Engineer: The target is a bacterial DUF4258 domain-containing protein.

Target sequence: MRKYVLSSHAKTVITERSIKTEWLEQVFAKPDKLDADPDDPDLKHAFGRIAEHGNRVLRVVYNDSVRPIMIVTVYFDRGMRNKP

Starting minibinder: QSAAEIFKKIIASKDEKSKKLFRELLKNPKIRKVADKYLGLPKEGNVFNIFLVYYKALKDSDDKKSEKDYKNFIKDMAKALGLSEKELIKVLSQ

Here is the predicted structure of the unmutated complex.
Amino acid sequence: MRKYVLSSHAKTVITERSIKTEWLEQVFAKPDKLDADPDDPDLKHAFGRIAEHGNRVLRVVYNDSVRPIMIVTVYFDRGMRNKP
Amino acid sequence: QSAAEIFKKIIASKDEKSKKLFRELLKNPKIRKVADKYLGLPKEGNVFNIFLVYYKALKDSDDKKSEKDYKNFIKDMAKALGLSEKELIKVLSQ
């Protein structure tokens, strides 16, 4: 897995929203979907379902133009939910 | 030009000129205070692109706190910009 650091904003939202480190690392390492940011070519959006959390989709936004990679924010994406 | 007109132009263009205008818009303390309260924008760097990312994060996050903060952000930012809430939402949906 590539080395990363968390932005101050990412640290805050991870704590406030009780996002587990293993969820973040699962999606960062093996995303179900990976998109470029529509407005910033340095940013990537990684998506992954978290089975132990209602199969909700976690979105990890990161800057891939720096090393270590900077995780900009993390959140459960309402628009990507499926109800199988 | 009003803050509302400048903001609409910024969001419509999203070019390098818009990034510069956005930094100028943030010199207005009413606008900066709202952005800092709900988004936590950095003082330096690509502030406009980060604004777009953090706004989408706030809007699309699947939790009760973000839903409340989104509504309050729209209310407070519309007031600071001199827009109605409906107009602000339309502008940000571009």

Analyst: All structures and binding outcomes here are computed, and none comes from an assay.

Engineer: The first candidate changes the binder's E to Q at position 67, in helix 5, where E67 forms a salt bridge with target R78. How does its predicted affinity compare with the starting design, our reference?

Analyst: It matches the reference closely, so the edit is not kept. Q67 only grazes R78, which suggests this salt bridge is dispensable.

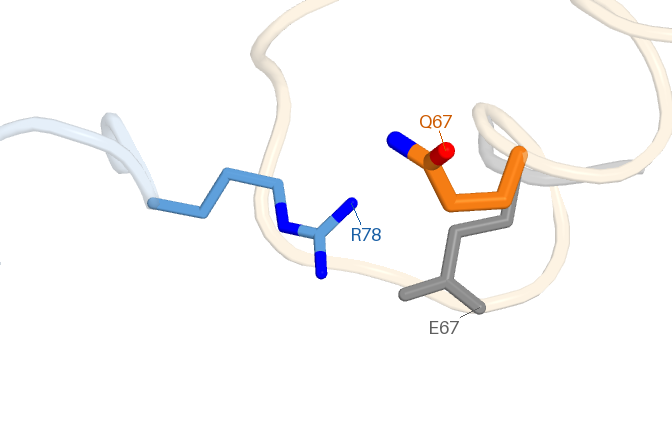
E to Q at position 67 beside target R78, with the old side chain gray, the new one orange and target residues blue. These views use one predicted model apiece and draw its polar contacts as dashes; some don't hold up in repeat predictions, and the text doesn't count them.

Engineer: Binder S66 hydrogen-bonds to target R17. Does predicted binding rise after S to E at position 66?

Analyst: No, it falls. E66 makes a salt bridge with R17, but binder S61 loses its contacts with target R17 and Y75. The longer side chain may disturb the neighboring loop.

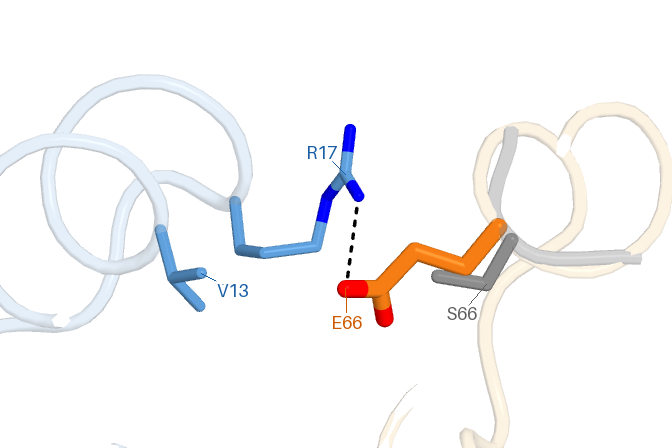
S to E at position 66, with target V13 and R17.

Engineer: In that loop, binder D62 pairs with target R56 and R81 and bonds to the F76 backbone, while binder D63 pairs with target R17. What do D to V at position 62 and D to N at position 63 do to predicted affinity?

Analyst: They lower it sharply, leaving no reliable binding arrangement. Removing both negative charges probably suits this arginine-rich surface poorly, though neither edit can be singled out.

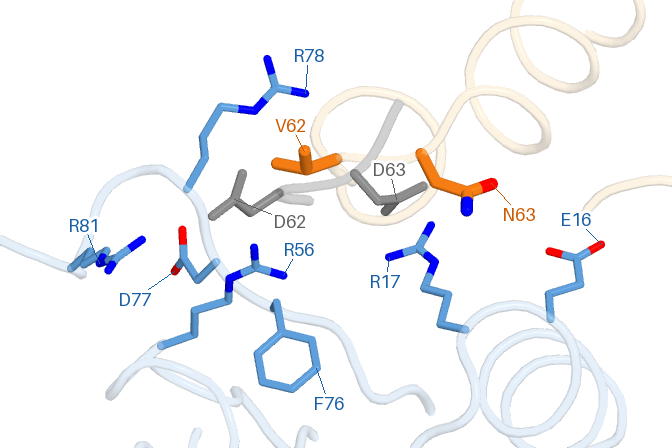
D to V at position 62 and D to N at position 63, near target R17, R56, F76 and R81.

Engineer: Next are D to Y at position 60 and D to W at position 62. Binder D60 bonds backbone to backbone with target R78 and lies near target D77, while D62 holds R56 and R81. Does predicted binding improve?

Analyst: Yes, it improves, and this becomes the reference. Y60 keeps the backbone bond without the like-charge repulsion from D77. W62 gives up the salt bridges but rests against target R56, F76, R78 and R81. Either edit could be responsible.

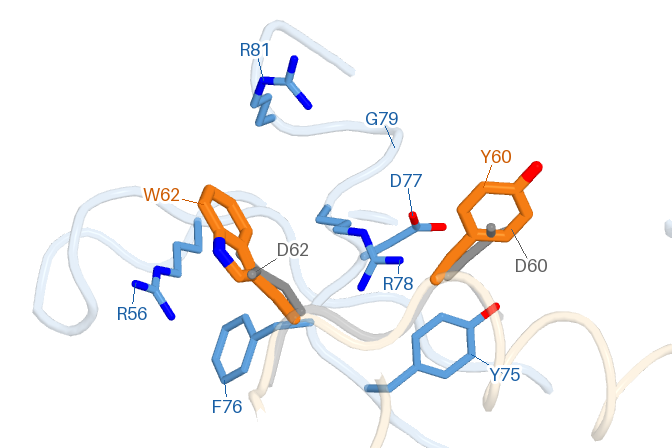
D to Y at position 60 and D to W at position 62, near target R56, F76, D77, R78 and R81.

Engineer: Binder K14 now only brushes target D39, and A57, in helix 4, sits against target Y75. Are K to L at position 14 and A to Y at position 57 harmful or helpful?

Analyst: Very harmful, by prediction, and the binder's placement becomes uncertain. Tyrosine may not fit where alanine did, but the K14 edit could contribute.

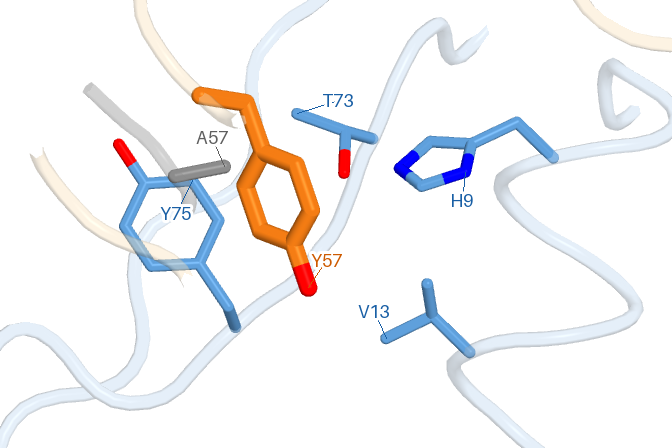
A to Y at position 57, with target H9, V13, T73 and Y75.

Engineer: Binder K59 makes a backbone hydrogen bond with target R78, and S66 bonds to R17. Does the candidate with K to R at position 59 and S to M at position 66 gain or lose affinity?

Analyst: It is predicted to lose a great deal. R59 keeps the bond but brings positive charge near R78. M66 trades its hydrogen bond for contact with target V13 and R17. Either change might be costly.

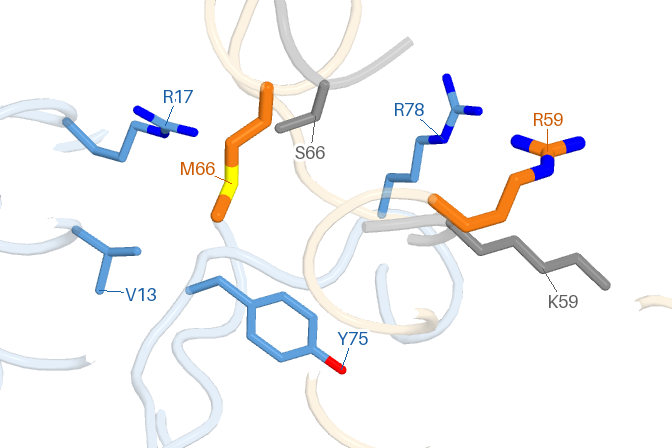
K to R at position 59 and S to M at position 66, near target V13, R17, Y75 and R78.

Engineer: How does K to R at position 59 compare on its own, given K59's bond to R78?

Analyst: Predicted affinity is about level, and the reference stays. R59 hardly reaches R78, while binder S61 regains a hydrogen bond to target R17. That points to M66, alone or in combination, as the earlier problem.

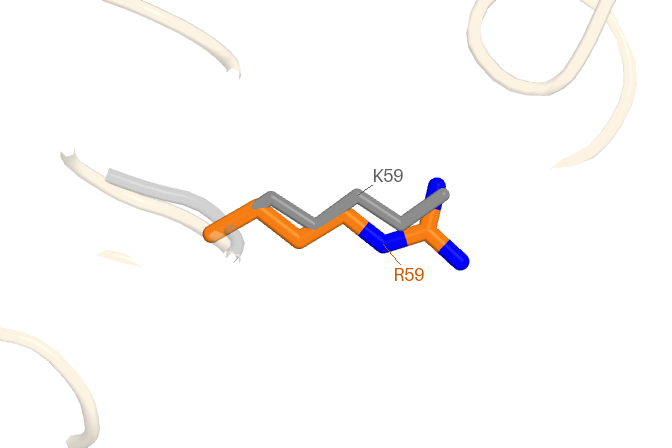
K to R at position 59, with no target residue close enough to draw.

Engineer: Binder L39 grazes target H9, while S61 lies against target Y75 and makes a backbone bond with R78. Does binding rise after L to D at position 39 and S to E at position 61?

Analyst: No, the prediction falls steeply, with no dependable placement. Glutamate may crowd the loop, or aspartate may unsettle the binder's helix 3.

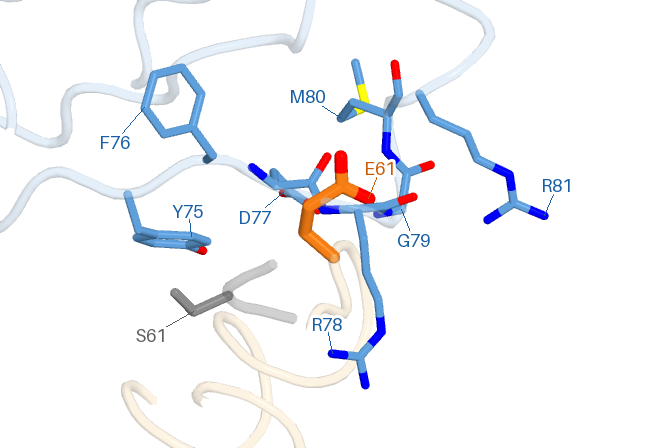
S to E at position 61, laid onto the earlier design's pose near target Y75, F76, D77 and R78.

Engineer: Binder V53, in helix 4, rests on target V61, and K59 bonds to R78. What do V to T at position 53 and K to W at position 59 do?

Analyst: They greatly lower predicted affinity, and no convincing complex emerges. Threonine puts a polar group into a nonpolar contact, although the bulky tryptophan could also be the cause.

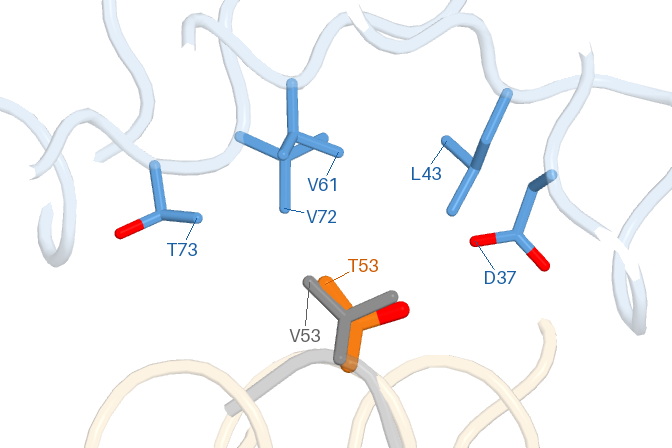
V to T at position 53, near target L43, V61 and V72.

Engineer: Binder V34 has no steady target contact, and W62 lies against target R56, F76, R78 and R81. Does V to T at position 34, with W to D at position 62, improve binding?

Analyst: Yes, predicted binding improves, making this the reference, with Y60 retained. D62 restores the salt bridge to R56, and binder L39 gains a backbone bond with target H9. T34 makes no steady contact. Charge pairing is a plausible reason, but an indirect effect of T34 is possible.

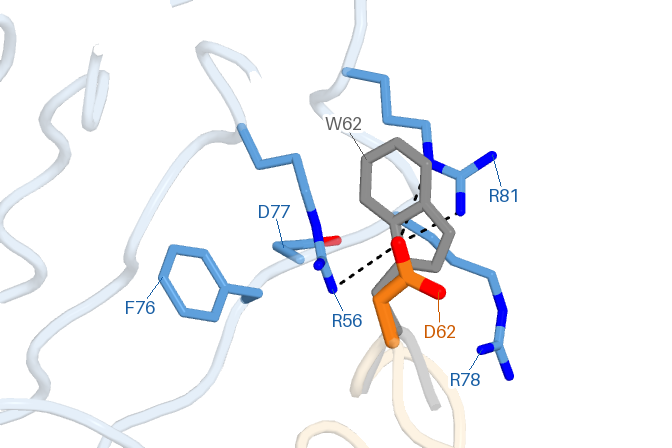
W to D at position 62, with target R56, F76, R78 and R81.

Engineer: Binder K9, in helix 1, has no lasting contact with the target. Is K to E at position 9 harmful or helpful?

Analyst: Neither; it is predicted to be roughly neutral and is not kept. E9 also makes no steady contact. Binder Y54 loses a hydrogen bond to the target's V72 backbone, at no evident cost.

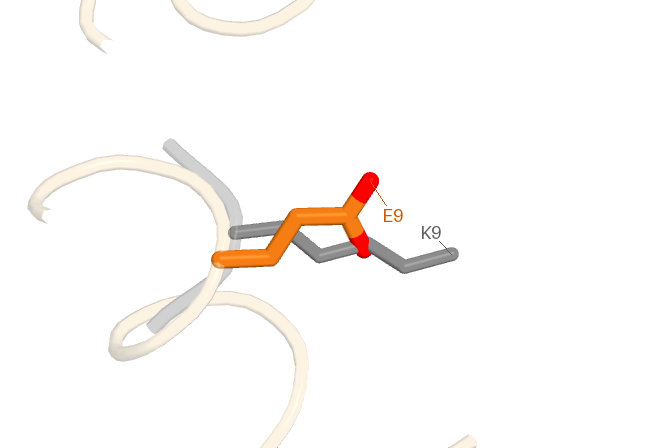
K to E at position 9, with no target residue close enough to draw.

Engineer: Binder L52 touches target D39, and V53 touches target V61. Do L to Y at position 52 and V to W at position 53 gain or lose affinity?

Analyst: They lose much of the predicted affinity, and the model finds no trustworthy arrangement. Adjacent aromatic rings may be too bulky for this face of helix 4.

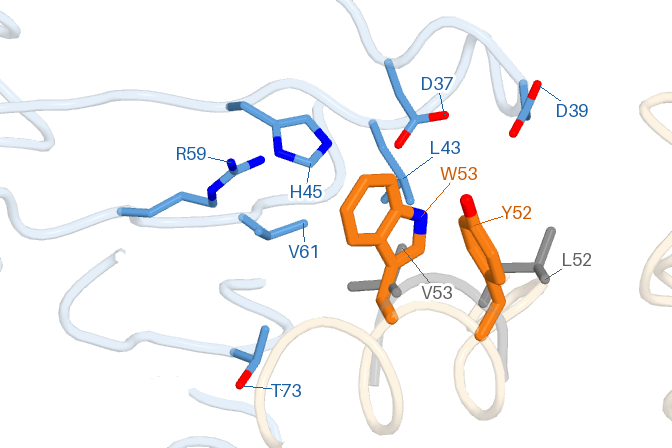
L to Y at position 52 and V to W at position 53, near target D37, D39, L43 and V61.

Engineer: With binder V53 on target V61 and K59 bonded to R78, how do V to A at position 53 and K to Q at position 59 compare?

Analyst: The prediction falls far short of the reference. Q59 keeps the backbone bond, but A53 loses touch with the target. The missing nonpolar contact is the likelier cause.

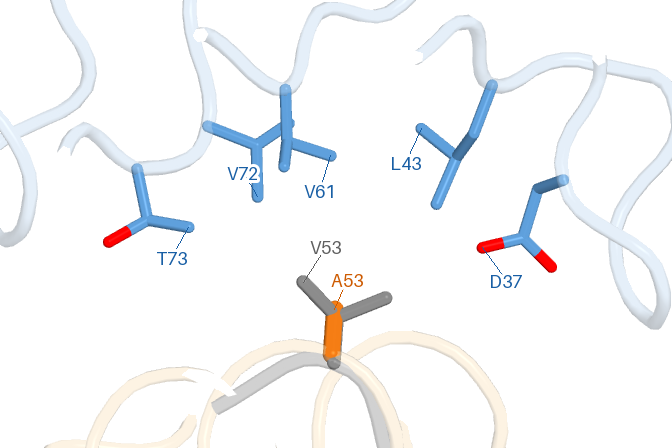
V to A at position 53, near target L43, V61 and V72.

Engineer: Binder N46 brushes target D40, and D62 pairs with target R56. Does binding rise after N to V at position 46 and D to N at position 62?

Analyst: No, predicted binding drops sharply. V46 has no steady contact, and N62 keeps the F76 backbone bond but loses R56. Asparagine offers neither aspartate's charge nor tryptophan's broad surface, which may explain it, though V46 may share the cost.

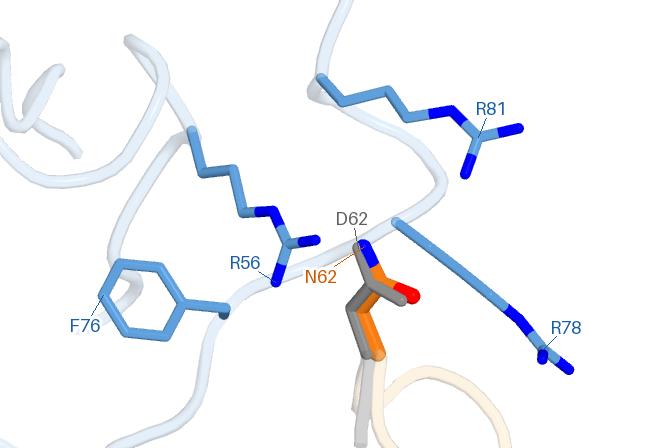
D to N at position 62, with target R56, F76, R78 and R81.

Engineer: What do V to R at position 53 and D to W at position 62 do? The old residues contact target V61 and R56, respectively.

Analyst: They lower predicted affinity greatly, even though R53 forms salt bridges with target D37 and D39. W62 resumes the contacts it made in an earlier reference, so suspicion falls mainly on losing valine's fit against V61.

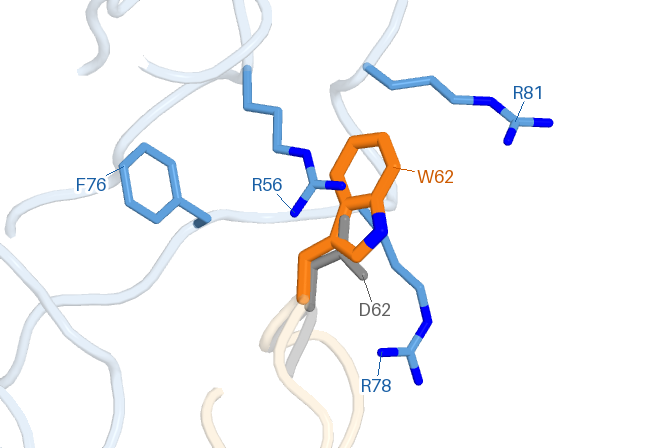
D to W at position 62, with target R56, F76, R78 and R81.

Engineer: Binder Y54, in helix 4, lies against target H9, V72 and T73 and bonds to the V72 backbone. Does Y to R at position 54 improve binding?

Analyst: Yes, predicted binding improves, and this is the new reference. R54 keeps the H9 and V72 interactions and adds a hydrogen bond to target S7. Binder N46 also bonds to target D40, and binder I50 meets V72. Arginine's long stem and polar tip seem to suit this mixed surface.

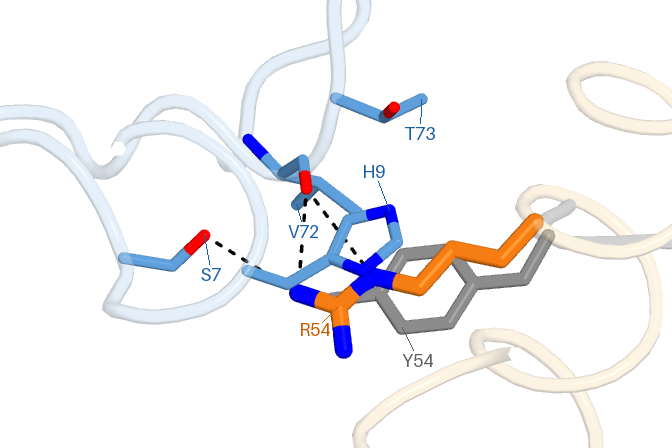
Y to R at position 54, with target S7, H9, V72 and T73.

Engineer: Binder L39 makes a backbone bond with target H9, and R54 bonds to target S7 and V72. Are L to V at position 39 and R to W at position 54 harmful or helpful?

Analyst: Very harmful in the prediction. V39 only skims H9, and W54 contacts target H9, V13, V72 and T73 without arginine's hydrogen bonds. Extra nonpolar contact apparently cannot offset the losses, though the edits' shares are unknown.

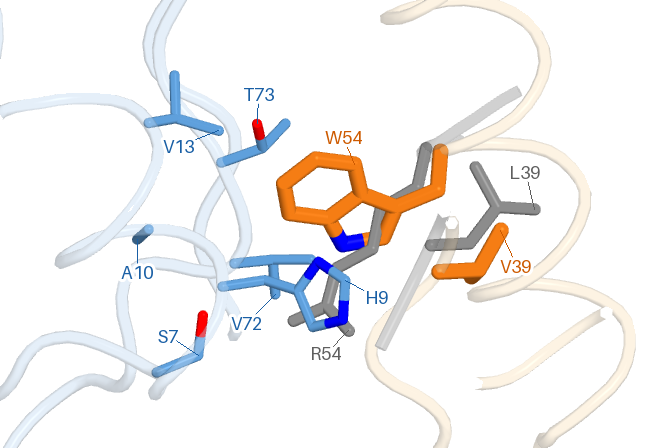
L to V at position 39 and R to W at position 54, near target S7, H9, V13 and V72.

Engineer: Which design is best overall?

Analyst: The one carrying V to T at position 34, Y to R at position 54 and D to Y at position 60. It is predicted to bind far better than the start, with a confidently modelled interface.

Final sequence: QSAAEIFKKIIASKDEKSKKLFRELLKNPKIRKTADKYLGLPKEGNVFNIFLVRYKALKYSDDKKSEKDYKNFIKDMAKALGLSEKELIKVLSQ

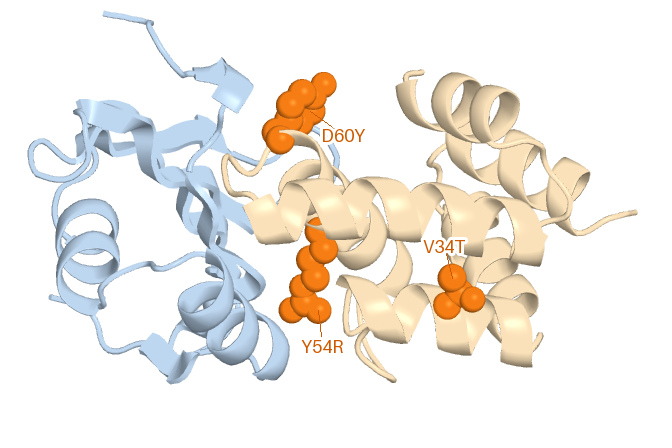
The final complex, with the target pale blue, the binder pale orange and side chains that differ from the start as orange spheres.

Engineer: What does this target want from a binder?

Analyst: The predictions favor an interface carried by helix 4 and the loop after it. On the binder, they favor a compact nonpolar valine at 53 against target V61, and arginine at 54 reaching target S7, H9 and V72. Position 60 does well with uncharged tyrosine near target D77. At 62, aspartate facing target R56 and R81 looks best, with tryptophan workable. Small residues appear preferable at 57 and 61, against target Y75, and at 66, beside target R17.

They disfavor enlarging those small residues, replacing V53, or putting valine or asparagine at 62, although most of that evidence comes from paired edits. A new salt bridge is no guarantee of better predicted binding if it displaces a good fit.